A tyrosine on one helix, with a tryptophan on a nearby strand, marks this site on the target, a LACTB2 winged helix domain-containing protein from Rhodobacterales. The binder is a nanobody. All structures and effects on binding described here come from computation, not from experiment.

Target sequence: MQEKSIINALLHVRAQIIRDRLDGLDHVNALLVARGVVPEAQHVPRKLAQRRDTARLALDALRSGPKRSSEVAAHAMAAAGLSEQKAKAIMYQALYNLHRRGLVAQDGKVWRLSSDKVAA

Starting nanobody: EVQLLESGGGLVQPGGSLRLSCAASGRTDGIVPMAWFRQAPGKERELVSEIGYDGGTNYADSVKGRFTISRDNSKNTLYLQMNSLKPEDTAVYYCNAYAFENDRLNEYWGQGTLVTVSS

Predicted complex (target, then binder):
């Protein structure tokens, strides 16, 4: 199977996962990125531009434990199909905003959820 | 590390206008939010306005509709356009920025620029 055909098949599966709310979006995005295809080139979801949506994405990244800010950005690349530069921009801003609200804390090079401070 | 240099302060009459600038230099590639703070004599330092890398803005109630914050991300320069100035706006204005450096969030301050609104 030609490389172009493989990429097209992955893009088709990605569209189906989104449309039908199936599991596996992160995996398909990772496969596309590994082959040099950035799904953001097709569109950027409007919801991810809003501060509430970017805050939720950053919090989701930290749900499994503390992470470096670069790892939070990598989560956004996989989950939303963003370029590294775009993912860094929106995730770094989200971490700052959450930090100001007391919802995340910095411990050296890692960021973590604040166990005693949850937004109402 | 980041260095912040403010300019544009001075003496102005009530109702007048001033434009403050803050130039960021050094390791500026990780700057995320920038802000203006002010401190009037005998008062605590207060946030005037903040602007994120994403262009989202926030203003203190006392300056809404009169002050406009903006930034040029390509030059890492922050601006504050201050219109309809009142004597209550007299303060030292400080540039503030946060930047991620090696996954750490660091805070930086300028030395401040004095704004005096007086007839």
């Amino acid at each position: 199977m030609q490389e172009k055909s493989i990429i097209n098949a992955l893009l088709h599966v990605r569209a189906q996962i989104i449309r039908d709310r199936l599991d596996g979006l992160d995996h398909v995005n990772a496969l596309l990125v590994a082959r040099g295809v950035v799904p953001e080139a097709q569109h950027v979801p409007r919801k991810l531009a809003q501060r509430r949506d970017t805050a939720r994405l950053a919090l989701d990244a930290l749900r499994s434990g503390p992470k470096r800010s670069s790892e939070v950005a990598a989560h956004a690349m996989a989950a939303a199909g963003l370029s590294e530069q775009k993912a860094k921009a929106i995730m770094y801003q989200a971490l700052y905003n959450l930090h100001r609200r007391g919802l995340v804390a910095q411990d050296g090079k890692v960021w973590r959820l604040s166990s005693d401070k949850v937004a109402a | 590390e980041v260095q912040l240099l403010e300019s544009g302060g001075g003496l102005v009459q009530p109702g007048g206008s001033l434009r403050l600038s803050c130039a960021a230099s050094g390791r500026t590639d990780g700057i995320v939010p920038m802000a203006w703070f002010r401190q009037a004599p005998g008062k605590e330092r207060e946030l005037v306005s903040e602007i994120g890398y994403d262009g989202g803005t926030n203003y203190a109630d006392s300056v809404k509709g009169r002050f406009t914050i903006s930034r040029d991300n390509s030059k890492n320069t922050l601006y504050l356009q201050m219109n309809s100035l009142k004597p209550e706006d007299t303060a030292v204005y400080y540039c503030n920025a946060y930047a991620f450096e090696n996954d750490r969030l660091n805070e930086y301050w300028g030395q401040g620029t004095l704004v005096t609104v007086s007839s």

Numbering runs sequentially along each chain, not by an antibody scheme. Each trial edits the template, the best nanobody so far, and is compared with it.

## Trial 1: Val32

Q: In the binder's CDR1, Val32 rests against target Tyr92 and Gln93. What does glycine in place of Val32 do?

A: The edit is computed to be unfavorable, and no reliable pose emerges. Glycine probably gives up packing against the helix and loosens the loop.

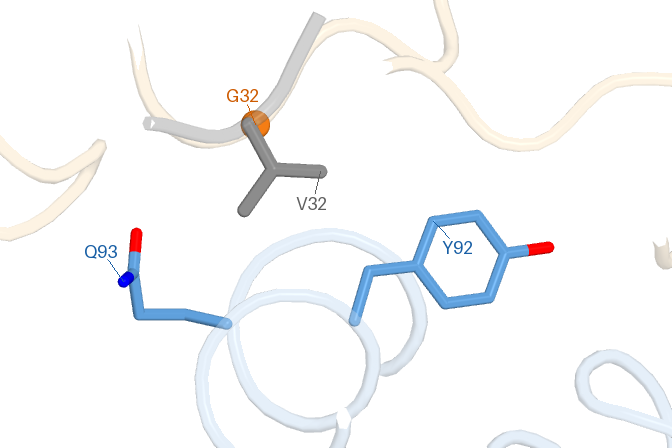
Glycine in place of Val32 near target Tyr92 and Gln93, with the old side chain gray, the new residue orange and target residues blue. The close-ups each come from a single predicted structure, whose polar contacts are dashed; the description keeps to bonds found in a majority of the models.

## Trial 2: Pro33

Q: Pro33 lies against target Tyr96. How does asparagine in place of Pro33 fare?

A: It is predicted to improve binding and joins the template. Asn33 keeps the packing and hydrogen-bonds to Tyr96, while binder Glu50 loses its bond to that tyrosine. The amide may be the better-placed partner for the hydroxyl.

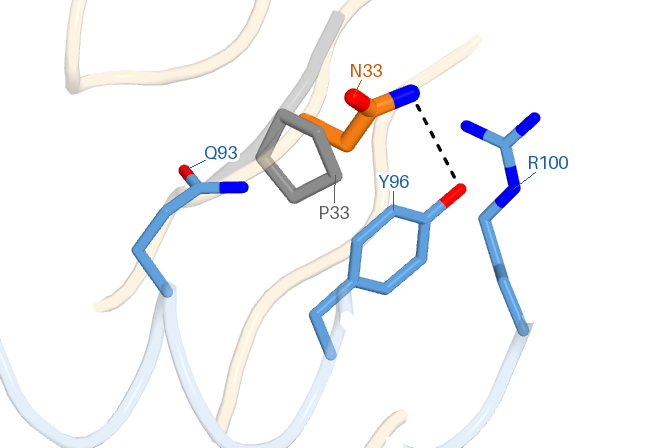
Asparagine in place of Pro33, with target Gln93, Tyr96 and Arg100.

## Trial 3: Leu105

Q: In CDR3, Leu105 touches target Tyr96 and Trp111, and its backbone hydrogen-bonds to Gln106. What about phenylalanine in place of Leu105?

A: This is computed to be strongly unfavorable. The ring additionally reaches target Leu95, but the Gln106 bond disappears, suggesting that the bulk displaces the backbone.

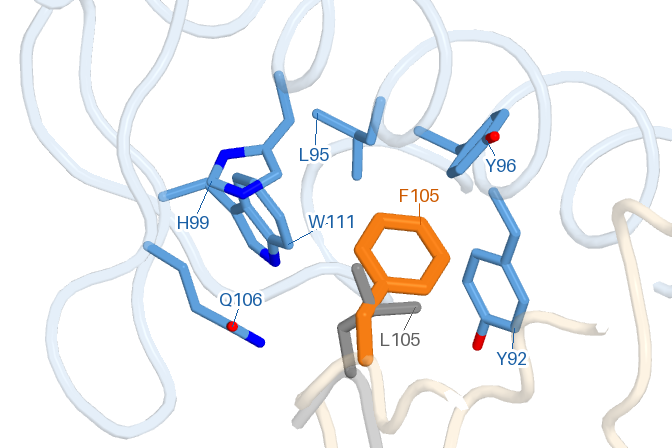
Phenylalanine in place of Leu105, with target Leu95, Tyr96, Gln106 and Trp111.

## Trial 4: Val32

Q: Val32 now contacts target Tyr92, Gln93 and Tyr96. What follows from aspartate in place of Val32?

A: The edit is predicted to impair binding severely, and the pose is uncertain. Burying a charge between aromatic rings is probably costly.

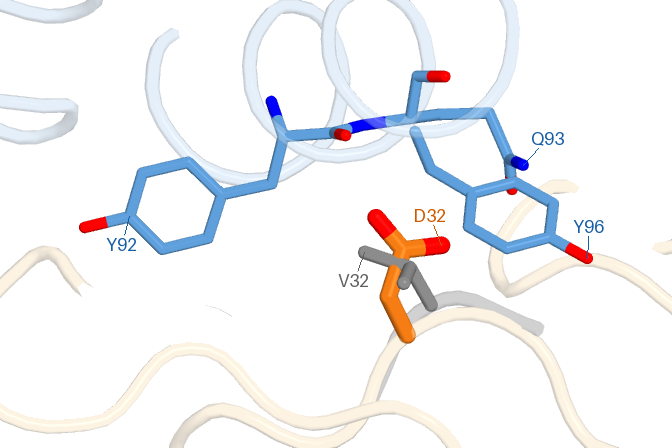
Aspartate in place of Val32, with target Tyr92, Gln93 and Tyr96.

## Trial 5: Gly56 and Tyr98

Q: Gly56 in CDR2 grazes target Arg51, and Tyr98 in CDR3 leans on target Tyr96. What happens with lysine in place of Gly56 and histidine in place of Tyr98?

A: The pair is computed to be favorable, and both are carried forward. Lys56 lies along Arg51 despite their like charges, and His98 stays against Tyr96. Added contact or a better-fitting ring could be responsible.

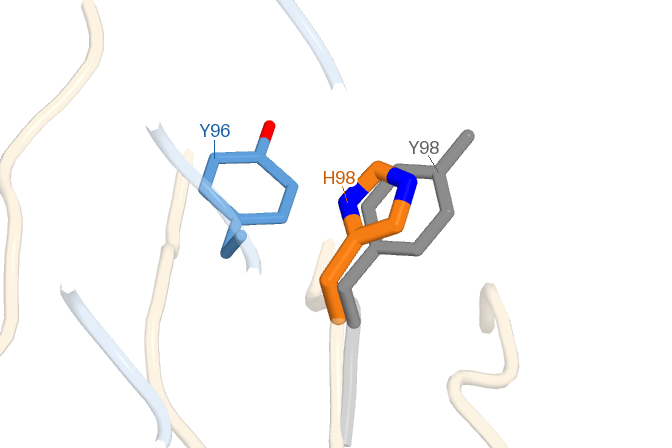
Histidine in place of Tyr98, beside target Tyr96.

## Trial 6: Tyr53 and Phe100

Q: Tyr53 touches target Ala89 and bonds through its backbone to Gln93. Phe100 nestles among target Ser69, Tyr92, Leu95 and Trp111. How do phenylalanine in place of Tyr53 and leucine in place of Phe100 fare?

A: Together they are predicted to impair binding greatly. Phe53 keeps the backbone bond but leaves Ala89, and Leu100 misses Leu95. Either loss of packing may matter.

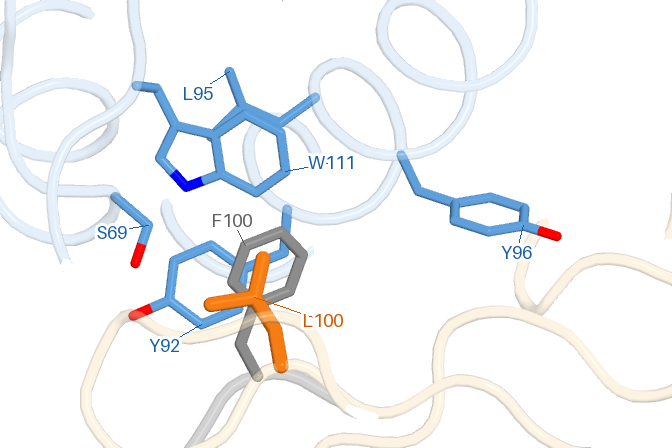
Leucine in place of Phe100, with target Ser69, Tyr92, Leu95 and Trp111.

## Trial 7: Val32 and Leu105

Q: Val32 and Leu105 both contact target Tyr96. What comes of threonine in place of Val32 and asparagine in place of Leu105?

A: The combination is computed to be unfavorable. Both lose Tyr96, and the backbone bond to target Gln106 goes too. Polar groups seem less suited to this aromatic surface.

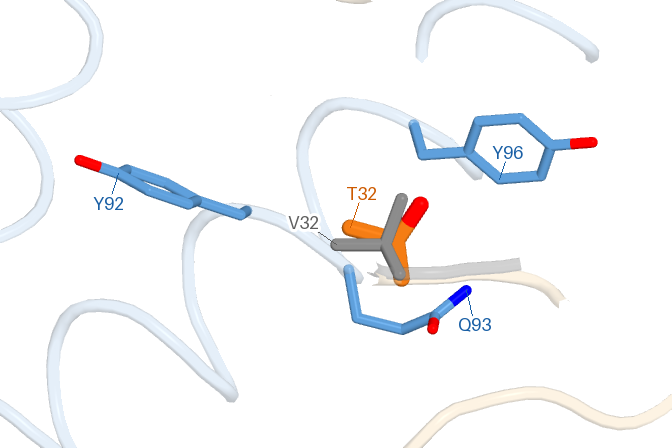
Threonine in place of Val32, with target Tyr92, Gln93 and Tyr96.

## Trial 8: Arg104

Q: Arg104 lies over target Gly108 and Lys109, hydrogen-bonding to the Gly108 backbone. What does proline in place of Arg104 do?

A: It is predicted to impair binding sharply. Proline only brushes target Gln106 and Gly108, and its rigid ring may distort CDR3.

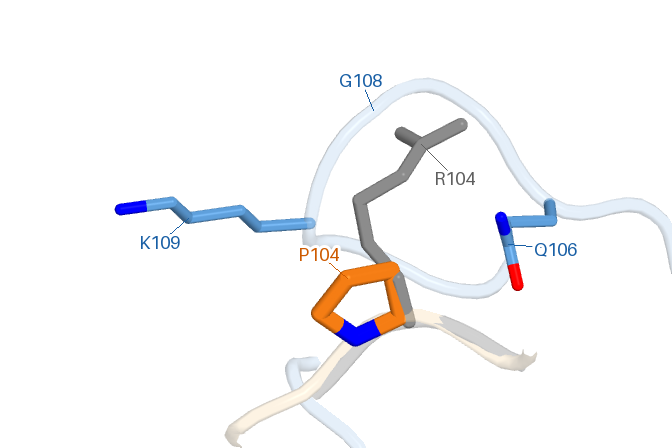
Proline in place of Arg104 near target Gln106, Gly108 and Lys109, with the old binder laid onto the new pose.

## Trial 9: Asn33 and Asp103

Q: Asn33 bonds to target Tyr96. Asp103 forms a salt bridge with target Arg68 and hydrogen bonds with Ser69 and Ser70. What about isoleucine in place of Asn33 and threonine in place of Asp103?

A: These are computed to be highly unfavorable, with no dependable pose. Losing the carboxylate is a plausible cause, though isoleucine also removes a hydrogen-bonding group.

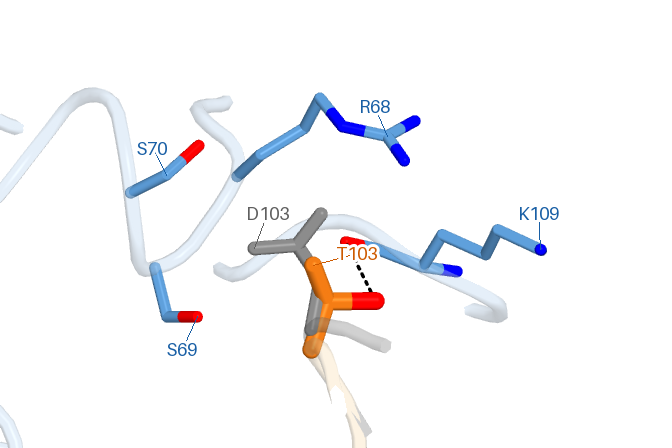
Threonine in place of Asp103, with target Arg68, Ser69, Ser70 and Lys109.

## Trial 10: Phe100 and Asp103

Q: Phe100 and Asp103 both meet target Ser69 and Trp111. What results from valine in place of Phe100 and isoleucine in place of Asp103?

A: The edits are predicted to impair binding heavily, and the placement is doubtful. Valine is probably too short for the pocket, and isoleucine cannot form a salt bridge.

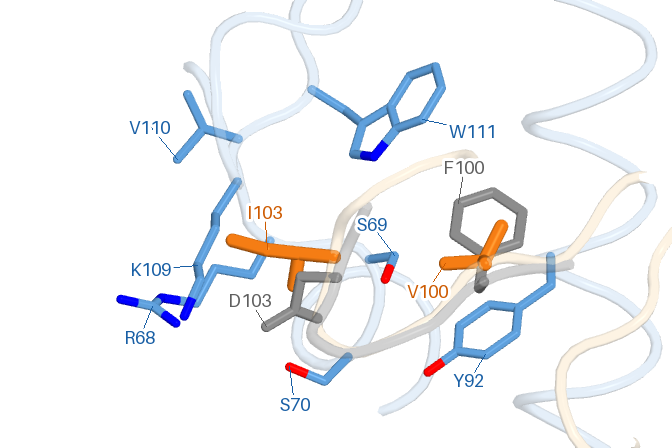
Valine in place of Phe100 and isoleucine in place of Asp103, laid onto the earlier pose near target Arg68, Ser69, Tyr92 and Trp111.

## Trial 11: Phe100 and Arg104

Q: Phe100 reaches target Leu95 and Trp111, while Arg104 bonds to target Gly108. How do asparagine in place of Phe100 and aspartate in place of Arg104 fare?

A: They are computed to be very unfavorable. Asn100 hydrogen-bonds to target Ser69 but abandons Leu95 and Trp111. Asp104 touches Lys109 without a salt bridge. The new polar contact apparently cannot offset the losses.

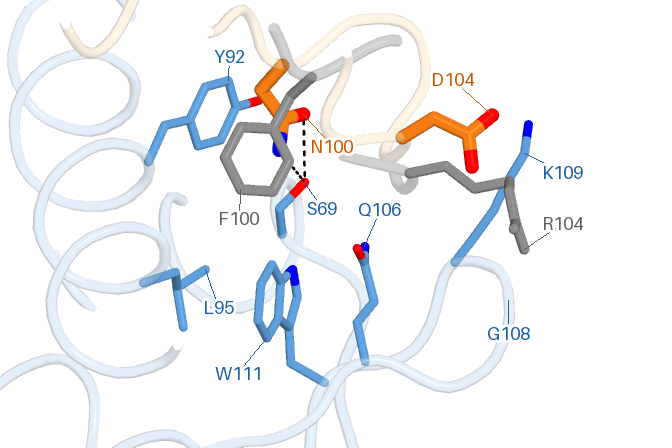
Asparagine in place of Phe100 and aspartate in place of Arg104, with target Ser69, Leu95, Lys109 and Trp111.

## Trial 12: Asn33

Q: Asn33 both packs against and bonds to target Tyr96. What does proline in place of Asn33, restoring the starting residue, do?

A: The reversal is predicted to impair binding substantially. Proline still touches Tyr96 but cannot bond to it, and binder Val32 loses contact with that ring. Together with trial 2, this suggests that the amide matters.

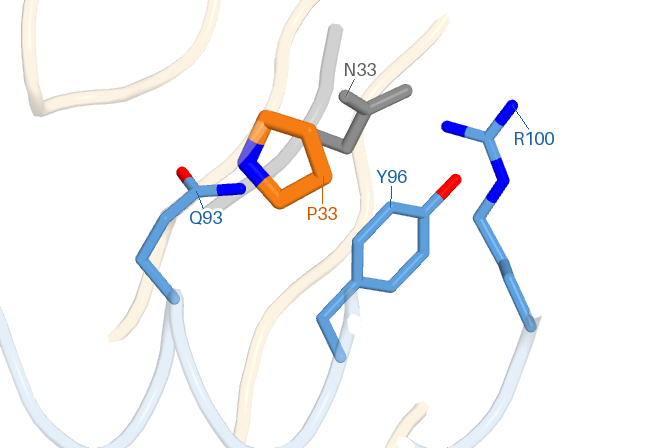
Proline in place of Asn33, with target Gln93, Tyr96 and Arg100.

## Trial 13: Phe100 and Asn102

Q: Phe100 sits in its pocket by target Trp111, and Asn102 skims target Lys109. What happens with isoleucine in place of Phe100 and isoleucine in place of Asn102?

A: This pairing is computed to be unfavorable. Ile100 retains only target Tyr92, while Ile102 stays peripheral. An underfilled pocket is the likelier cause.

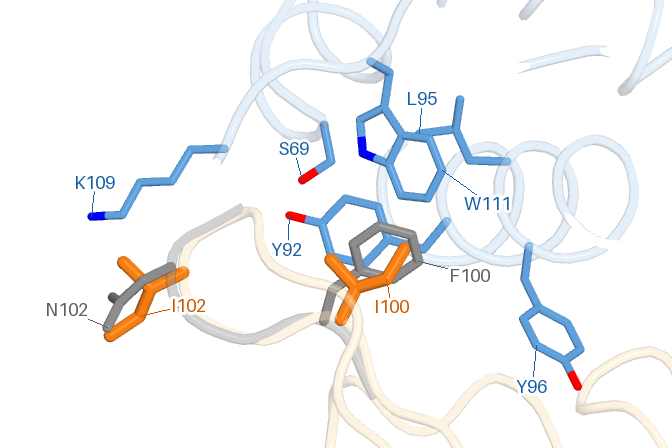
Isoleucine in place of both Phe100 and Asn102, with target Tyr92, Leu95, Lys109 and Trp111.

## Trial 14: Val32

Q: Val32 touches target Tyr92, Gln93 and Tyr96. How does glycine in place of Val32 fare on the current template?

A: Here it is predicted to impair binding greatly. Gly32 makes no lasting target contact, which supports a packing role for valine.

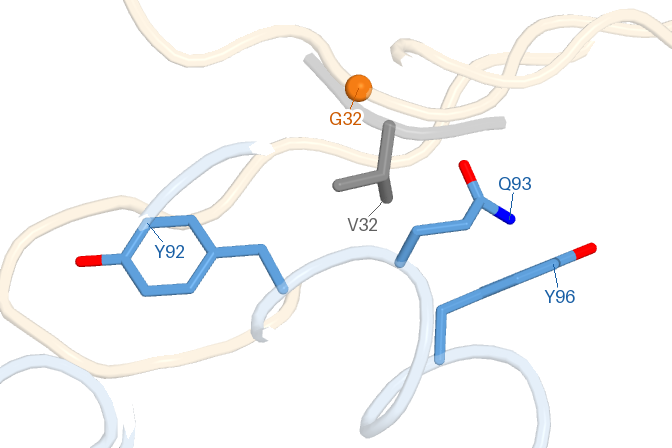
Glycine in place of Val32, with target Tyr92, Gln93 and Tyr96.

## Trial 15: Gly52 and Arg104

Q: Gly52 grazes target Arg51 and Gln93, and Arg104 contacts target Gly108 and Lys109. What comes of alanine in place of Gly52 and valine in place of Arg104?

A: They are predicted to improve binding, and both enter the template. Ala52 remains marginal, and Val104 keeps only Lys109. Binder Asn33 shifts its hydrogen bond to target Gln93, while binder His98 bonds to Tyr96. The contacts do not clearly explain the gain.

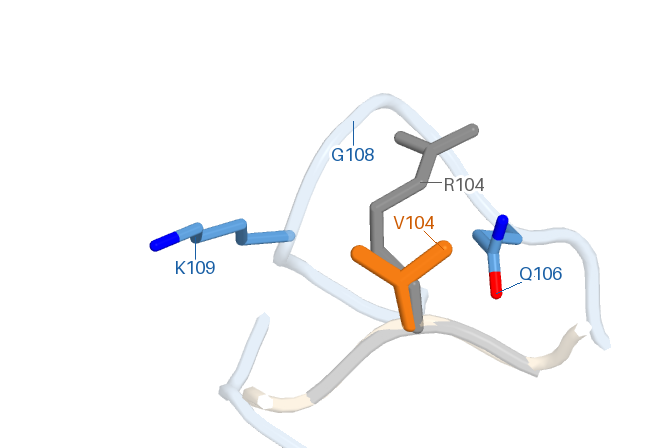
Valine in place of Arg104, with target Gln106, Gly108 and Lys109.

## Trial 16: Val104 and Leu105

Q: Val104 rests on target Lys109, and Leu105 on target Tyr96 and Trp111. What about isoleucine in place of Val104 and phenylalanine in place of Leu105?

A: The result is computed to be strongly unfavorable. Ile104 holds no stable contact, and Phe105 again lacks the bond to target Gln106. Trial 3 suggests that phenylalanine alone could account for this.

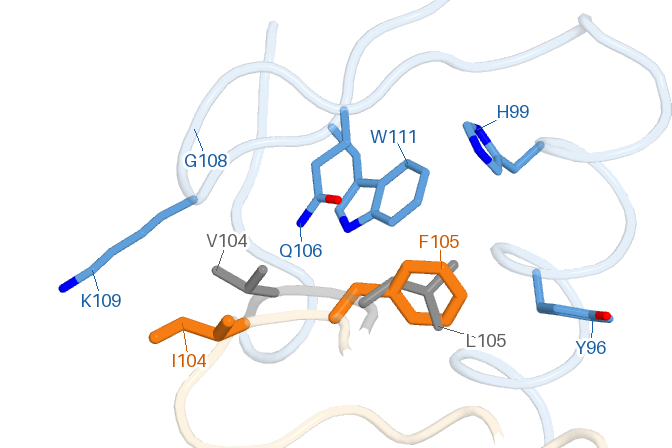
Isoleucine in place of Val104 and phenylalanine in place of Leu105, with target Tyr96, Gln106, Lys109 and Trp111.

## Trial 17: Ala52 and Asp103

Q: Ala52 hardly meets the target, while Asp103 engages target Arg68, Ser69, Ser70, Lys109 and Trp111. What follows from methionine in place of Ala52 and glycine in place of Asp103?

A: The pair is predicted to impair binding severely. Met52 reaches target Tyr96 and Arg100, but Gly103 has only a backbone bond to Ser69. The missing polar network probably matters, though methionine may also crowd its neighbors.

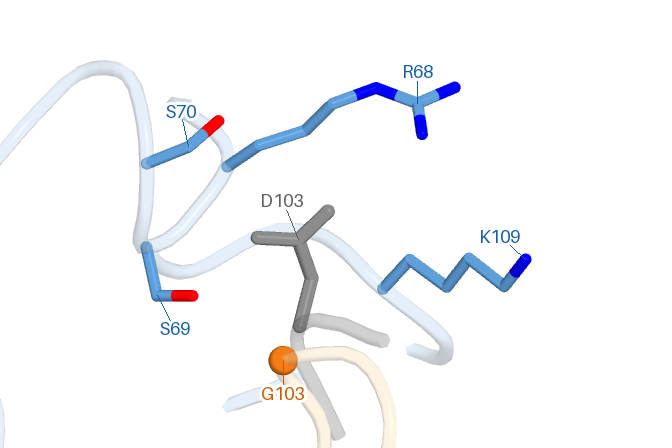
Glycine in place of Asp103, with target Arg68, Ser69, Ser70 and Lys109.

## The resulting design

The best design is that of trial 15, carrying Asn33, Ala52, Lys56, His98 and Val104. It is predicted to improve binding greatly over the start, and its modelled interface is confident.

Final nanobody: EVQLLESGGGLVQPGGSLRLSCAASGRTDGIVNMAWFRQAPGKERELVSEIAYDGKTNYADSVKGRFTISRDNSKNTLYLQMNSLKPEDTAVYYCNAHAFENDVLNEYWGQGTLVTVSS

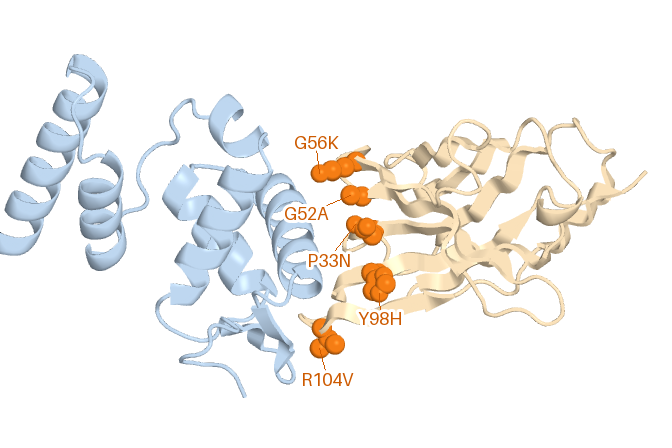
The whole final complex, with the target pale blue, the binder pale orange and side chains that differ from the start as orange spheres.

## What the target wants

Around target Tyr92, Tyr96 and Trp111, the predictions favor closely fitted nonpolar side chains: binder Val32, Phe100 and Leu105, the last with its backbone bonded to target Gln106. Beside them, they favor asparagine at binder position 33, bonding to target Gln93 or Tyr96.

Binder Asp103 appears to anchor CDR3 to target Arg68, Ser69 and Ser70, although it and Phe100 were only edited alongside other positions. Binder Glu50 and Asp54 form salt bridges with target Arg100 and Arg51 but are untested. Ala52, Lys56, His98 and Val104 are supported only as pairs.

The predictions argue against glycine or aspartate at binder position 32, proline at 33 or 104, and phenylalanine at 105. Less directly, they discourage shrinking Phe100 or removing the carboxylate of Asp103.